The binder, a nanobody, covers a patch of β-strands on a bacterial GIY-YIG nuclease family protein, together with neighbouring helical residues and the C-terminal loop. This surface mixes hydrophobic side chains with charged ones and offers backbone for hydrogen bonding. All structures and binding effects described here are computed, and none is measured experimentally.

Target sequence: MDGGLYLLLLRLDEPEEITVGRLGRFEFPSGYYIYVGRAKRGLYSRAARHRRGSKRPRWHIDYLRERADWVGVEVRFGQDGECELARKVAELPGAEELVPGFGSSDCGCRTHLFYFRKLPWEEM

Starting nanobody sequence: EVQLVESGGGLVQAGGSLRLSCAASGSNFRFSAKRWYRQAPGKQRELVASIFVIGLTEYVDSVKGRFTISRDNAENTLYLQMNSLKPEDTAVYYCWDQPFDNPDAEYWGQGTQVTVSS

Modelled complex:
């Protein structure tokens, strides 16, 4: 199977208040959002789906994607390390966790969505 | 279209060092995943080192502690610093780029030869 991990990068140009399915309504400041996800199979198809701007919501990230601009995605084949990757993103300078429980039902992480005022690698 | 040009290869004695460079053009360098691969004669191409768009690095066990992958976003250049070189490091080294906005695409350089003599 062709599954693996992915990192989505989205940009929100204006602050927005967004209802994220049953999690509730949250304020999303302008800036950058990194989302850590996993596909059991069809990793490229999953990435392509997230790139599409208009679709029926299925996951928490879909509610944010409806409002935020696509910047890109990095993929890595292999089933291991989703929670480890999320933890590494959480440790990047400037990472903020605005929405507890966002996309994290399959692992013990608090959230898989991380907000950045500035892109972390631009500081490097 | 992305173009990748490796340089810095050559002949070096065991224990020596080399720094490989990969100059990238036609891409948004800060928004791509980058890797070094190598291929020894008669063997399959193998991953050597990776750097994620977010800056995290990974290495194959045989080069950990000896090789360092890095990037210079201002110069659009990927590096592989190779220290404590061994004859088994002899290979053609290739840089690899996957654009962040088109993950279906991958681009390869033409390679640079590294030969480590005993």

Numbering is sequential along each chain and follows no antibody scheme. Mutations are always in the binder, and each variant is built on the running best and compared with it.

The first variant changes D to V at position 101 in CDR3, where the aspartate forms a backbone hydrogen bond with target R51. In this model, the mutation appears to leave the binder no better or worse at binding, and it is not kept. The valine only grazes target R51, W70, V71 and G72, while binder R30 gains contact with target E122. The lost bond seems dispensable.

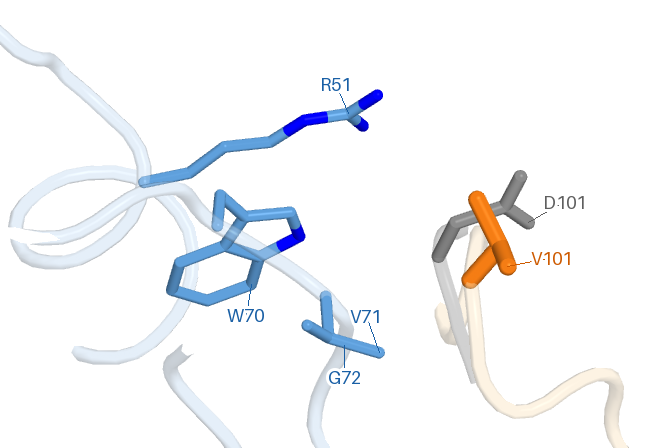
D to V at position 101 beside target R51, W70, V71 and G72, with the old side chain gray, the new one orange and target residues blue. Only one of the repeated predictions is pictured each time, with dashes for its possible hydrogen bonds; the text goes by what most predictions agree on, which may be fewer bonds.

In CDR2, V to M at position 53 replaces a residue that rests against target W121 and makes a backbone hydrogen bond to target E74. Binding is expected to stay much the same, so valine remains. Methionine keeps both interactions and adds packing with target L7 and E74. Binder F31 loses target W121 and binder F100 loses target L9, however, which may cancel the gain.

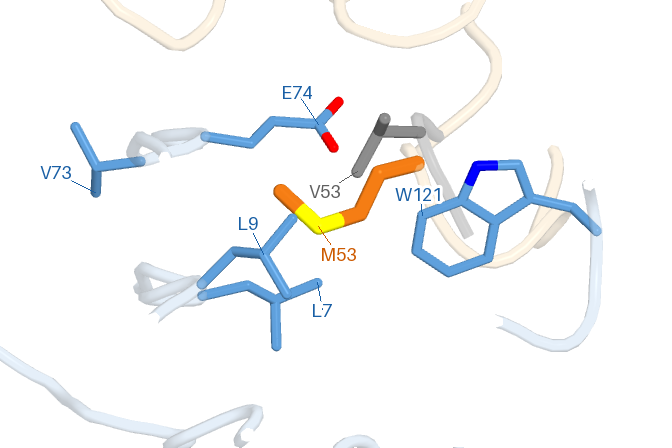
V to M at position 53, with target L7, L9, V73, E74 and W121.

F to E at position 52, also in CDR2, removes a ring lying against target L7, E74 and R76. Predicted affinity weakens sharply, and the mutation is discarded. No reliable bound arrangement emerges. A carboxylate would sit near both a leucine and the like-charged E74, a cost that R76 apparently cannot offset.

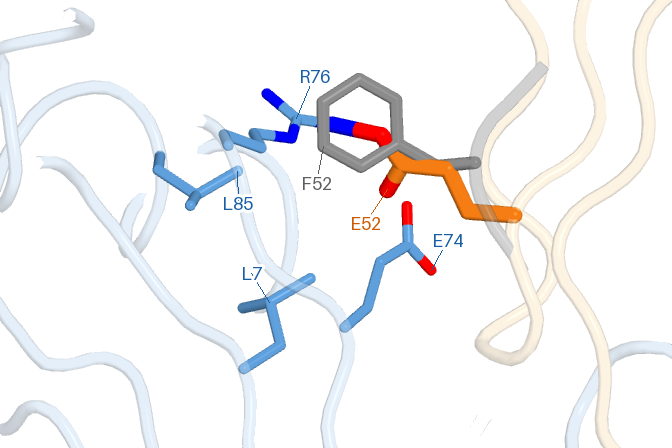
F to E at position 52, with target L7, E74, R76 and L85.

F to G at position 52 removes the same ring and is paired with L to I at position 56, where the CDR2 leucine contacts target K88. The predicted direction of binding is downward, and neither is kept. Glycine scarcely reaches target E74, isoleucine retains K88, and binder I54 picks up target I34. The vacated space is a plausible cause, though the two effects are not separated.

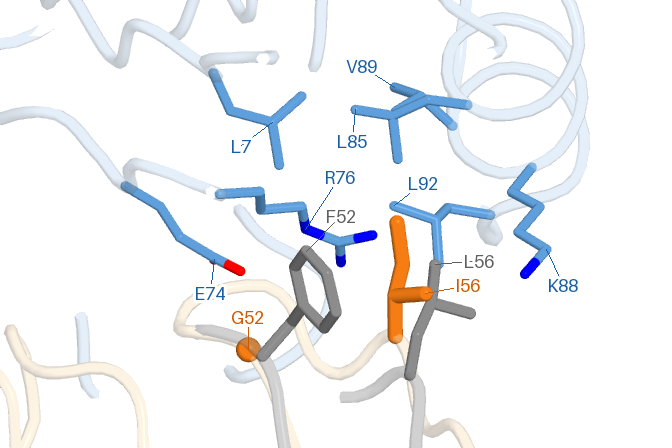
F to G at position 52 and L to I at position 56, near target L7, E74, R76, L85 and K88.

F to Q at position 52 puts a neutral amide in place of the ring contacting target L7, E74 and R76. The modelled binder appears about as good at binding as before, and the starting design stands. Glutamine lies against target E74 and hydrogen-bonds to it, while binder R30 gains a salt bridge with target E122. These polar interactions may compensate for the lost packing.

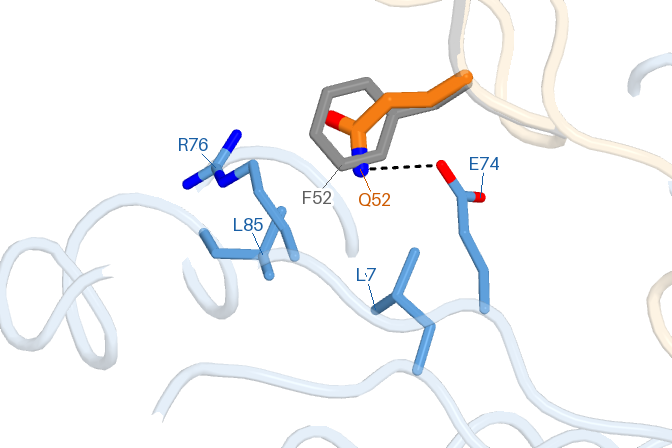
F to Q at position 52, with target L7, E74, R76 and L85.

The next variant combines F to W at position 52, over target L7, E74 and R76, with V to N at position 53, which contacts target E74 and W121. The prediction is that the pair weakens binding, and it is dropped. Tryptophan extends to target L85, and binder I54 and L56 gain target I34 and L92, respectively. Asparagine keeps the backbone bond but loses W121. That loss or the indole's bulk could be responsible.

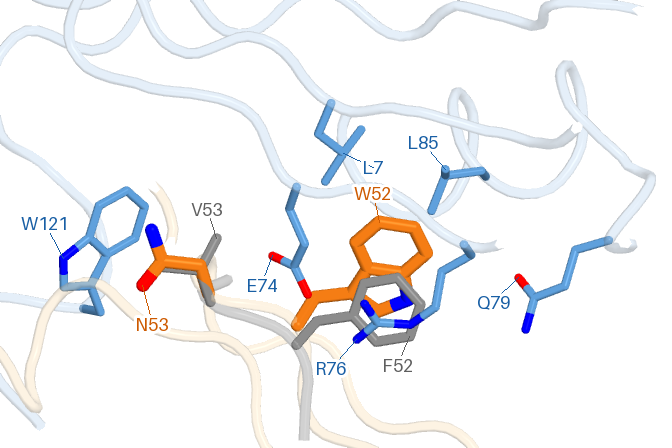
F to W at position 52 and V to N at position 53, near target L7, E74, R76, L85 and W121.

R to S at position 35 in CDR1 accompanies L to R at position 56. The original arginine only brushes target V75, and the leucine rests on target K88. Computed affinity is far weaker, and both are rejected. The binder has no dependable placement. An arginine facing K88 could be repelled, but the mutation at position 35 may matter as much.

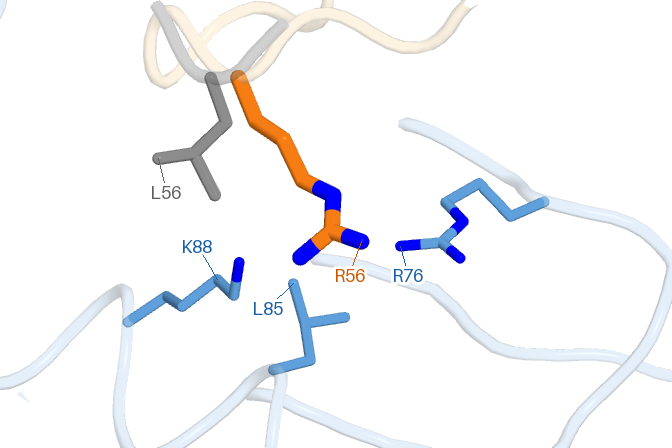
L to R at position 56, with target R76, L85 and K88.

F to M at position 52 is combined with L to I at position 56, again altering the contacts with target L7, E74, R76 and K88. Predicted binding moves upward, and this variant becomes the running best. Methionine retains the ring's partners and adds target L85, while isoleucine stays on K88. A flexible hydrophobic chain may fit this uneven surface well. Methionine outperforms glycine alongside the same isoleucine, but the gain over the start cannot be assigned to either mutation alone.

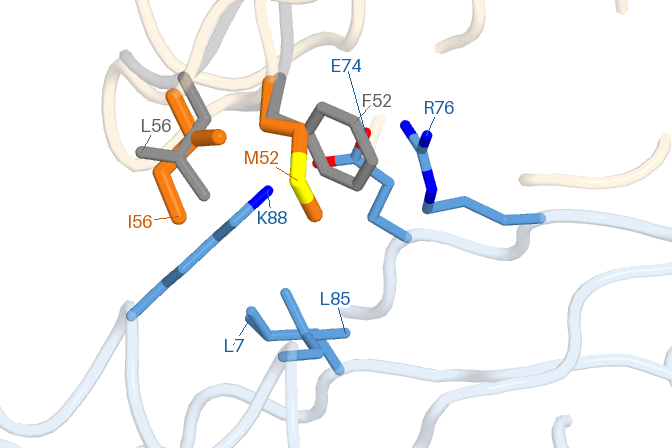
F to M at position 52 and L to I at position 56, with target L7, E74, R76, L85 and K88.

D to E at position 101 lengthens the acidic residue that has a backbone hydrogen bond with target R51. In the model, binding appears neither better nor worse, and aspartate stays. Like the earlier valine, glutamate makes only glancing contact with target R51, W70, V71 and G72, suggesting a peripheral position.

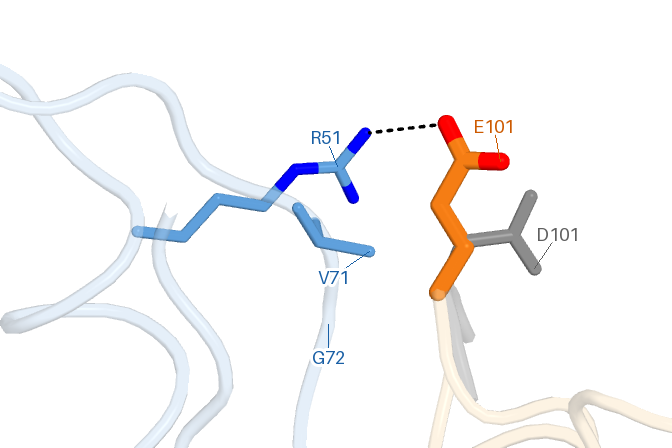
D to E at position 101, with target R51, V71 and G72.

I to V at position 54 shortens a CDR2 side chain set among target L7, L92 and W121. The mutation is expected to strengthen binding and joins the running best. Valine touches the same residues, so the contacts do not explain the gain. The smaller group may simply fit this hydrophobic site more easily.

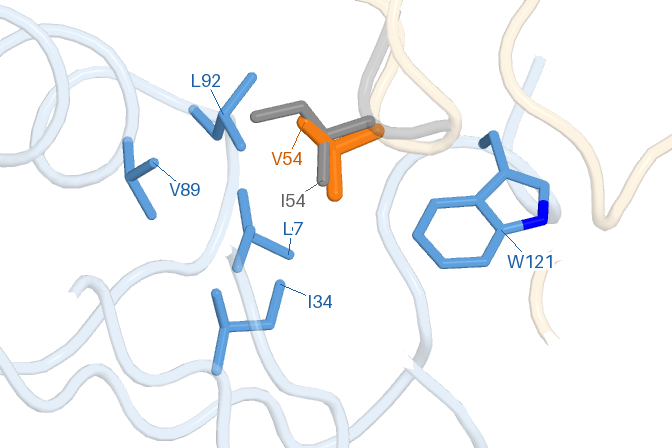
I to V at position 54, with target L7, I34, V89, L92 and W121.

R to L at position 35 removes a positive charge that now lies close to target R76. Predicted affinity falls steeply, and arginine is retained. Leucine hardly touches R76, binder E58 loses its salt bridge to that residue, and binder Q98 loses a hydrogen bond to the backbone of target V75. Despite the like charges, R35 may organize these polar neighbours, which would also fit the earlier serine-containing variant.

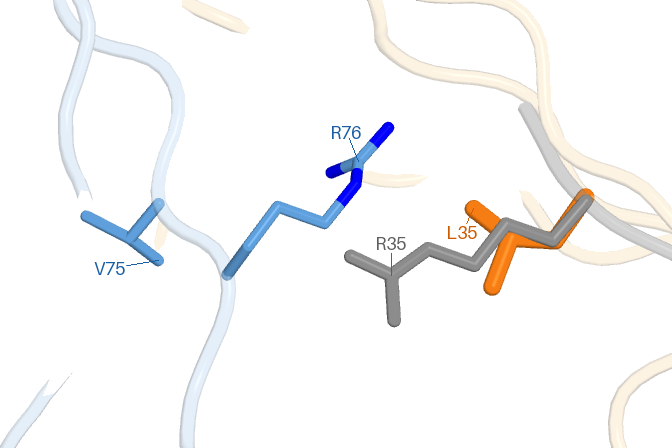
R to L at position 35, with target V75 and R76.

A to Y at position 33 enlarges a CDR1 residue that sits against target E74. Computed binding shows no clear shift, and alanine remains. Tyrosine contacts both target E74 and R76, and binder R35 is no longer close to R76. There is evidently room for a ring, without a net benefit.

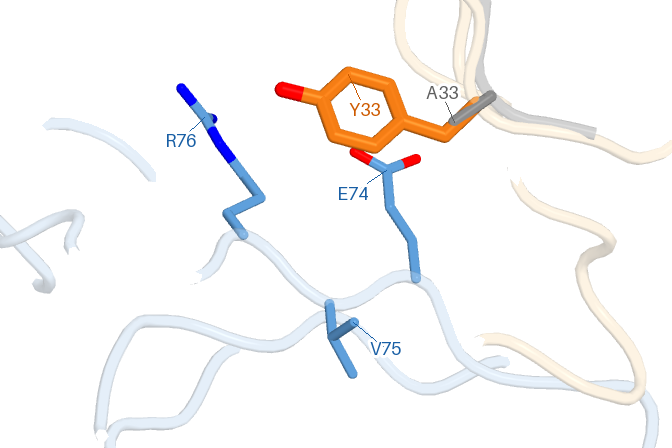
A to Y at position 33, with target E74, V75 and R76.

V to P at position 54 alters the residue nestled against target L7, L92 and W121. The modelled binder appears to bind about equally well, and valine is kept. Proline preserves those contacts and adds target I34, while binder F31 picks up target V71. Both compact nonpolar residues seem to suit the site.

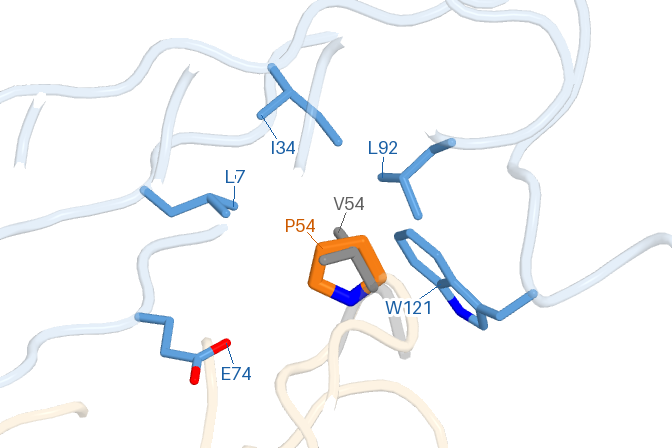
V to P at position 54, with target L7, I34, E74, L92 and W121.

A to V at position 33 adds branching to the alanine beside target E74. The expectation is much weaker binding, so the mutation is set aside. Valine still contacts E74, but binder R35 is no longer near target R76 and binder Q98 loses its bond to target V75. Since the larger tyrosine is tolerated, branching close to the backbone is a likelier problem than size.

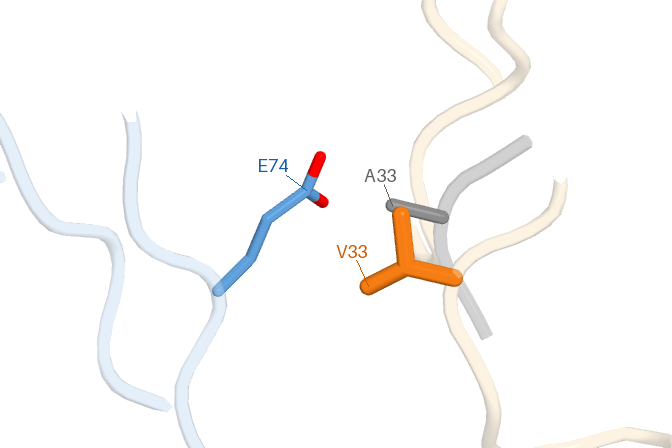
A to V at position 33, with target E74.

R to M at position 30 in CDR1 comes with V to R at position 53. The original residues make backbone hydrogen bonds to target W121 and E74, respectively, and the valine also leans on W121. Predicted affinity drops greatly, and neither is adopted. Methionine is nearly clear of W121, whereas the new arginine keeps the valine's contacts and forms a salt bridge with E74. The binder shifts: its P103 gains target Y44, but its V54 loses target L7, its Q98 loses target V75, and its R35 leaves target R76. This rearrangement, attributable to neither mutation alone, probably outweighs the salt bridge.

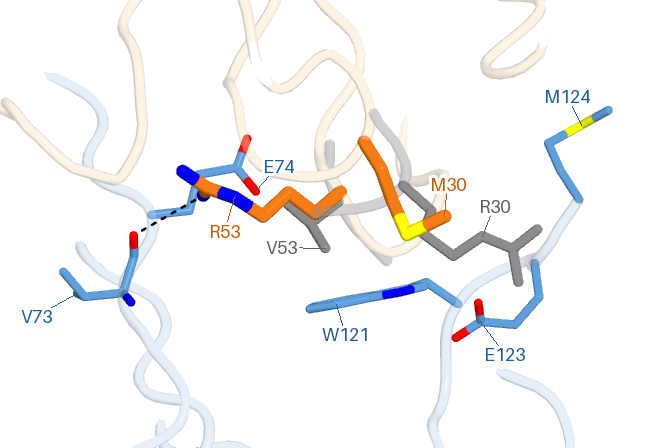
R to M at position 30 and V to R at position 53, with target V73, E74, W121, E123 and M124.

Q to K at position 98 replaces the CDR3 amide that hydrogen-bonds to the backbone of target V75. The computed trend in binding is downward, and glutamine stays. Lysine bonds to target Y44 instead, apparently a poor exchange. Unlike an amide, its amino group can only donate hydrogen bonds.

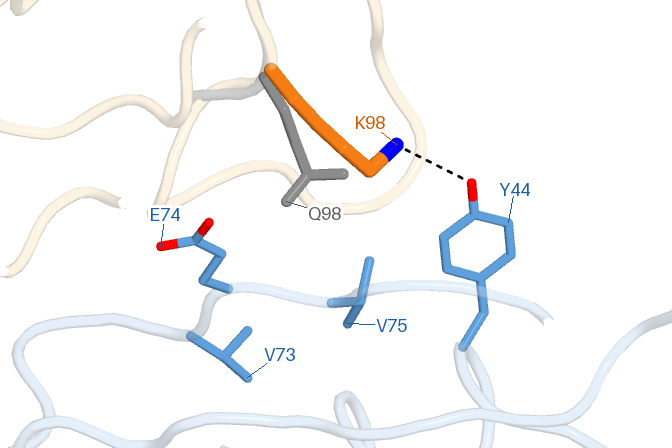
Q to K at position 98, with target Y44, V73, E74 and V75.

D to S at position 104 changes a CDR3 residue resting against target Y44. In this model, the mutation appears to make the binder better at binding, and it is carried forward. Serine keeps the same contact, leaving the cause uncertain. A small neutral group may be easier than a carboxylate to place against the ring.

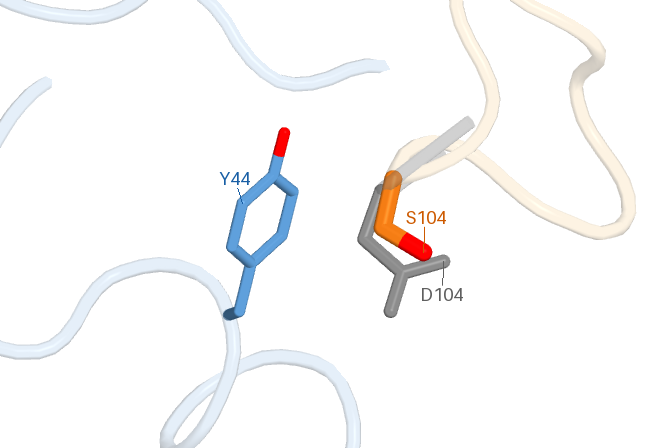
D to S at position 104, with target Y44.

F to P at position 31 removes a CDR1 ring that now contacts target L119 and W121. The prediction is stronger binding, and proline enters the running best. It keeps only W121, which binder F100 now reaches as well. Proline may stiffen the loop or leave room for F100 to settle against the tryptophan.

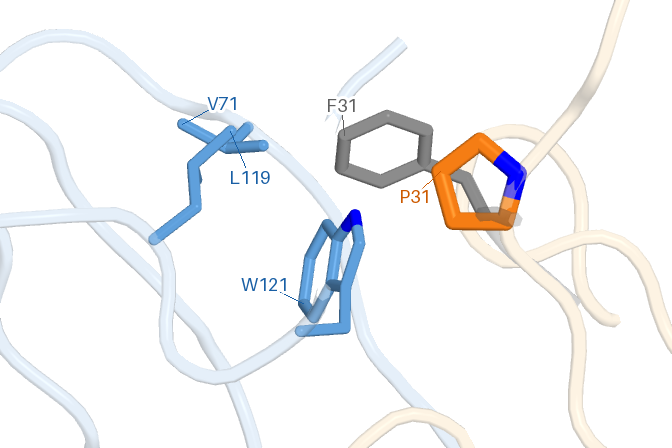
F to P at position 31, with target V71, L119 and W121.

The best design overall carries P31, M52, V54, I56 and S104. It is predicted to bind far better than the start, and its interface is modelled with confidence.

Final nanobody sequence: EVQLVESGGGLVQAGGSLRLSCAASGSNFRPSAKRWYRQAPGKQRELVASIMVVGITEYVDSVKGRFTISRDNAENTLYLQMNSLKPEDTAVYYCWDQPFDNPSAEYWGQGTQVTVSS

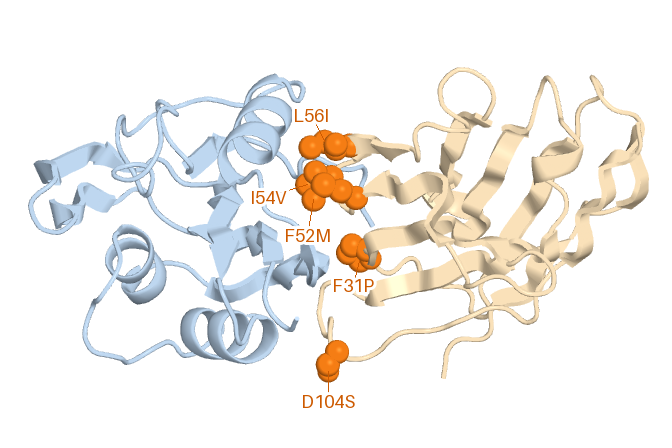
The whole final complex, with the target pale blue, the binder pale orange and side chains that differ from the start as orange spheres.

For this target, the predictions favor close hydrophobic coverage of L7, L92 and W121, supplied by compact binder residues: proline at 31, valine at 53, and valine or proline at 54. Beside them, binder M52 spans target L7, E74, R76 and L85, in combination with binder I56 against target K88, V89 and L92. Binder F100, never varied, lays an aromatic ring across the strands and pairs its backbone with target V73.

The favored polar contacts are binder Q98 with the backbone of target V75, the backbone bond from binder position 53 to target E74, and salt bridges from binder E58 to target R76 and K88, with binder R35 retained nearby. Small, neutral serine is preferred at position 104 against target Y44, while position 101 tolerates the substitutions tried.

The predictions argue against glutamate at 52, valine at 33, leucine at 35 and lysine at 98. Glycine or tryptophan at 52, asparagine or arginine at 53, methionine at 30, serine at 35 and arginine at 56 are suspect only as members of unfavorable pairs. Added contacts alone are a poor guide here, and the modelled gains come mostly from smaller side chains that leave the polar contacts intact.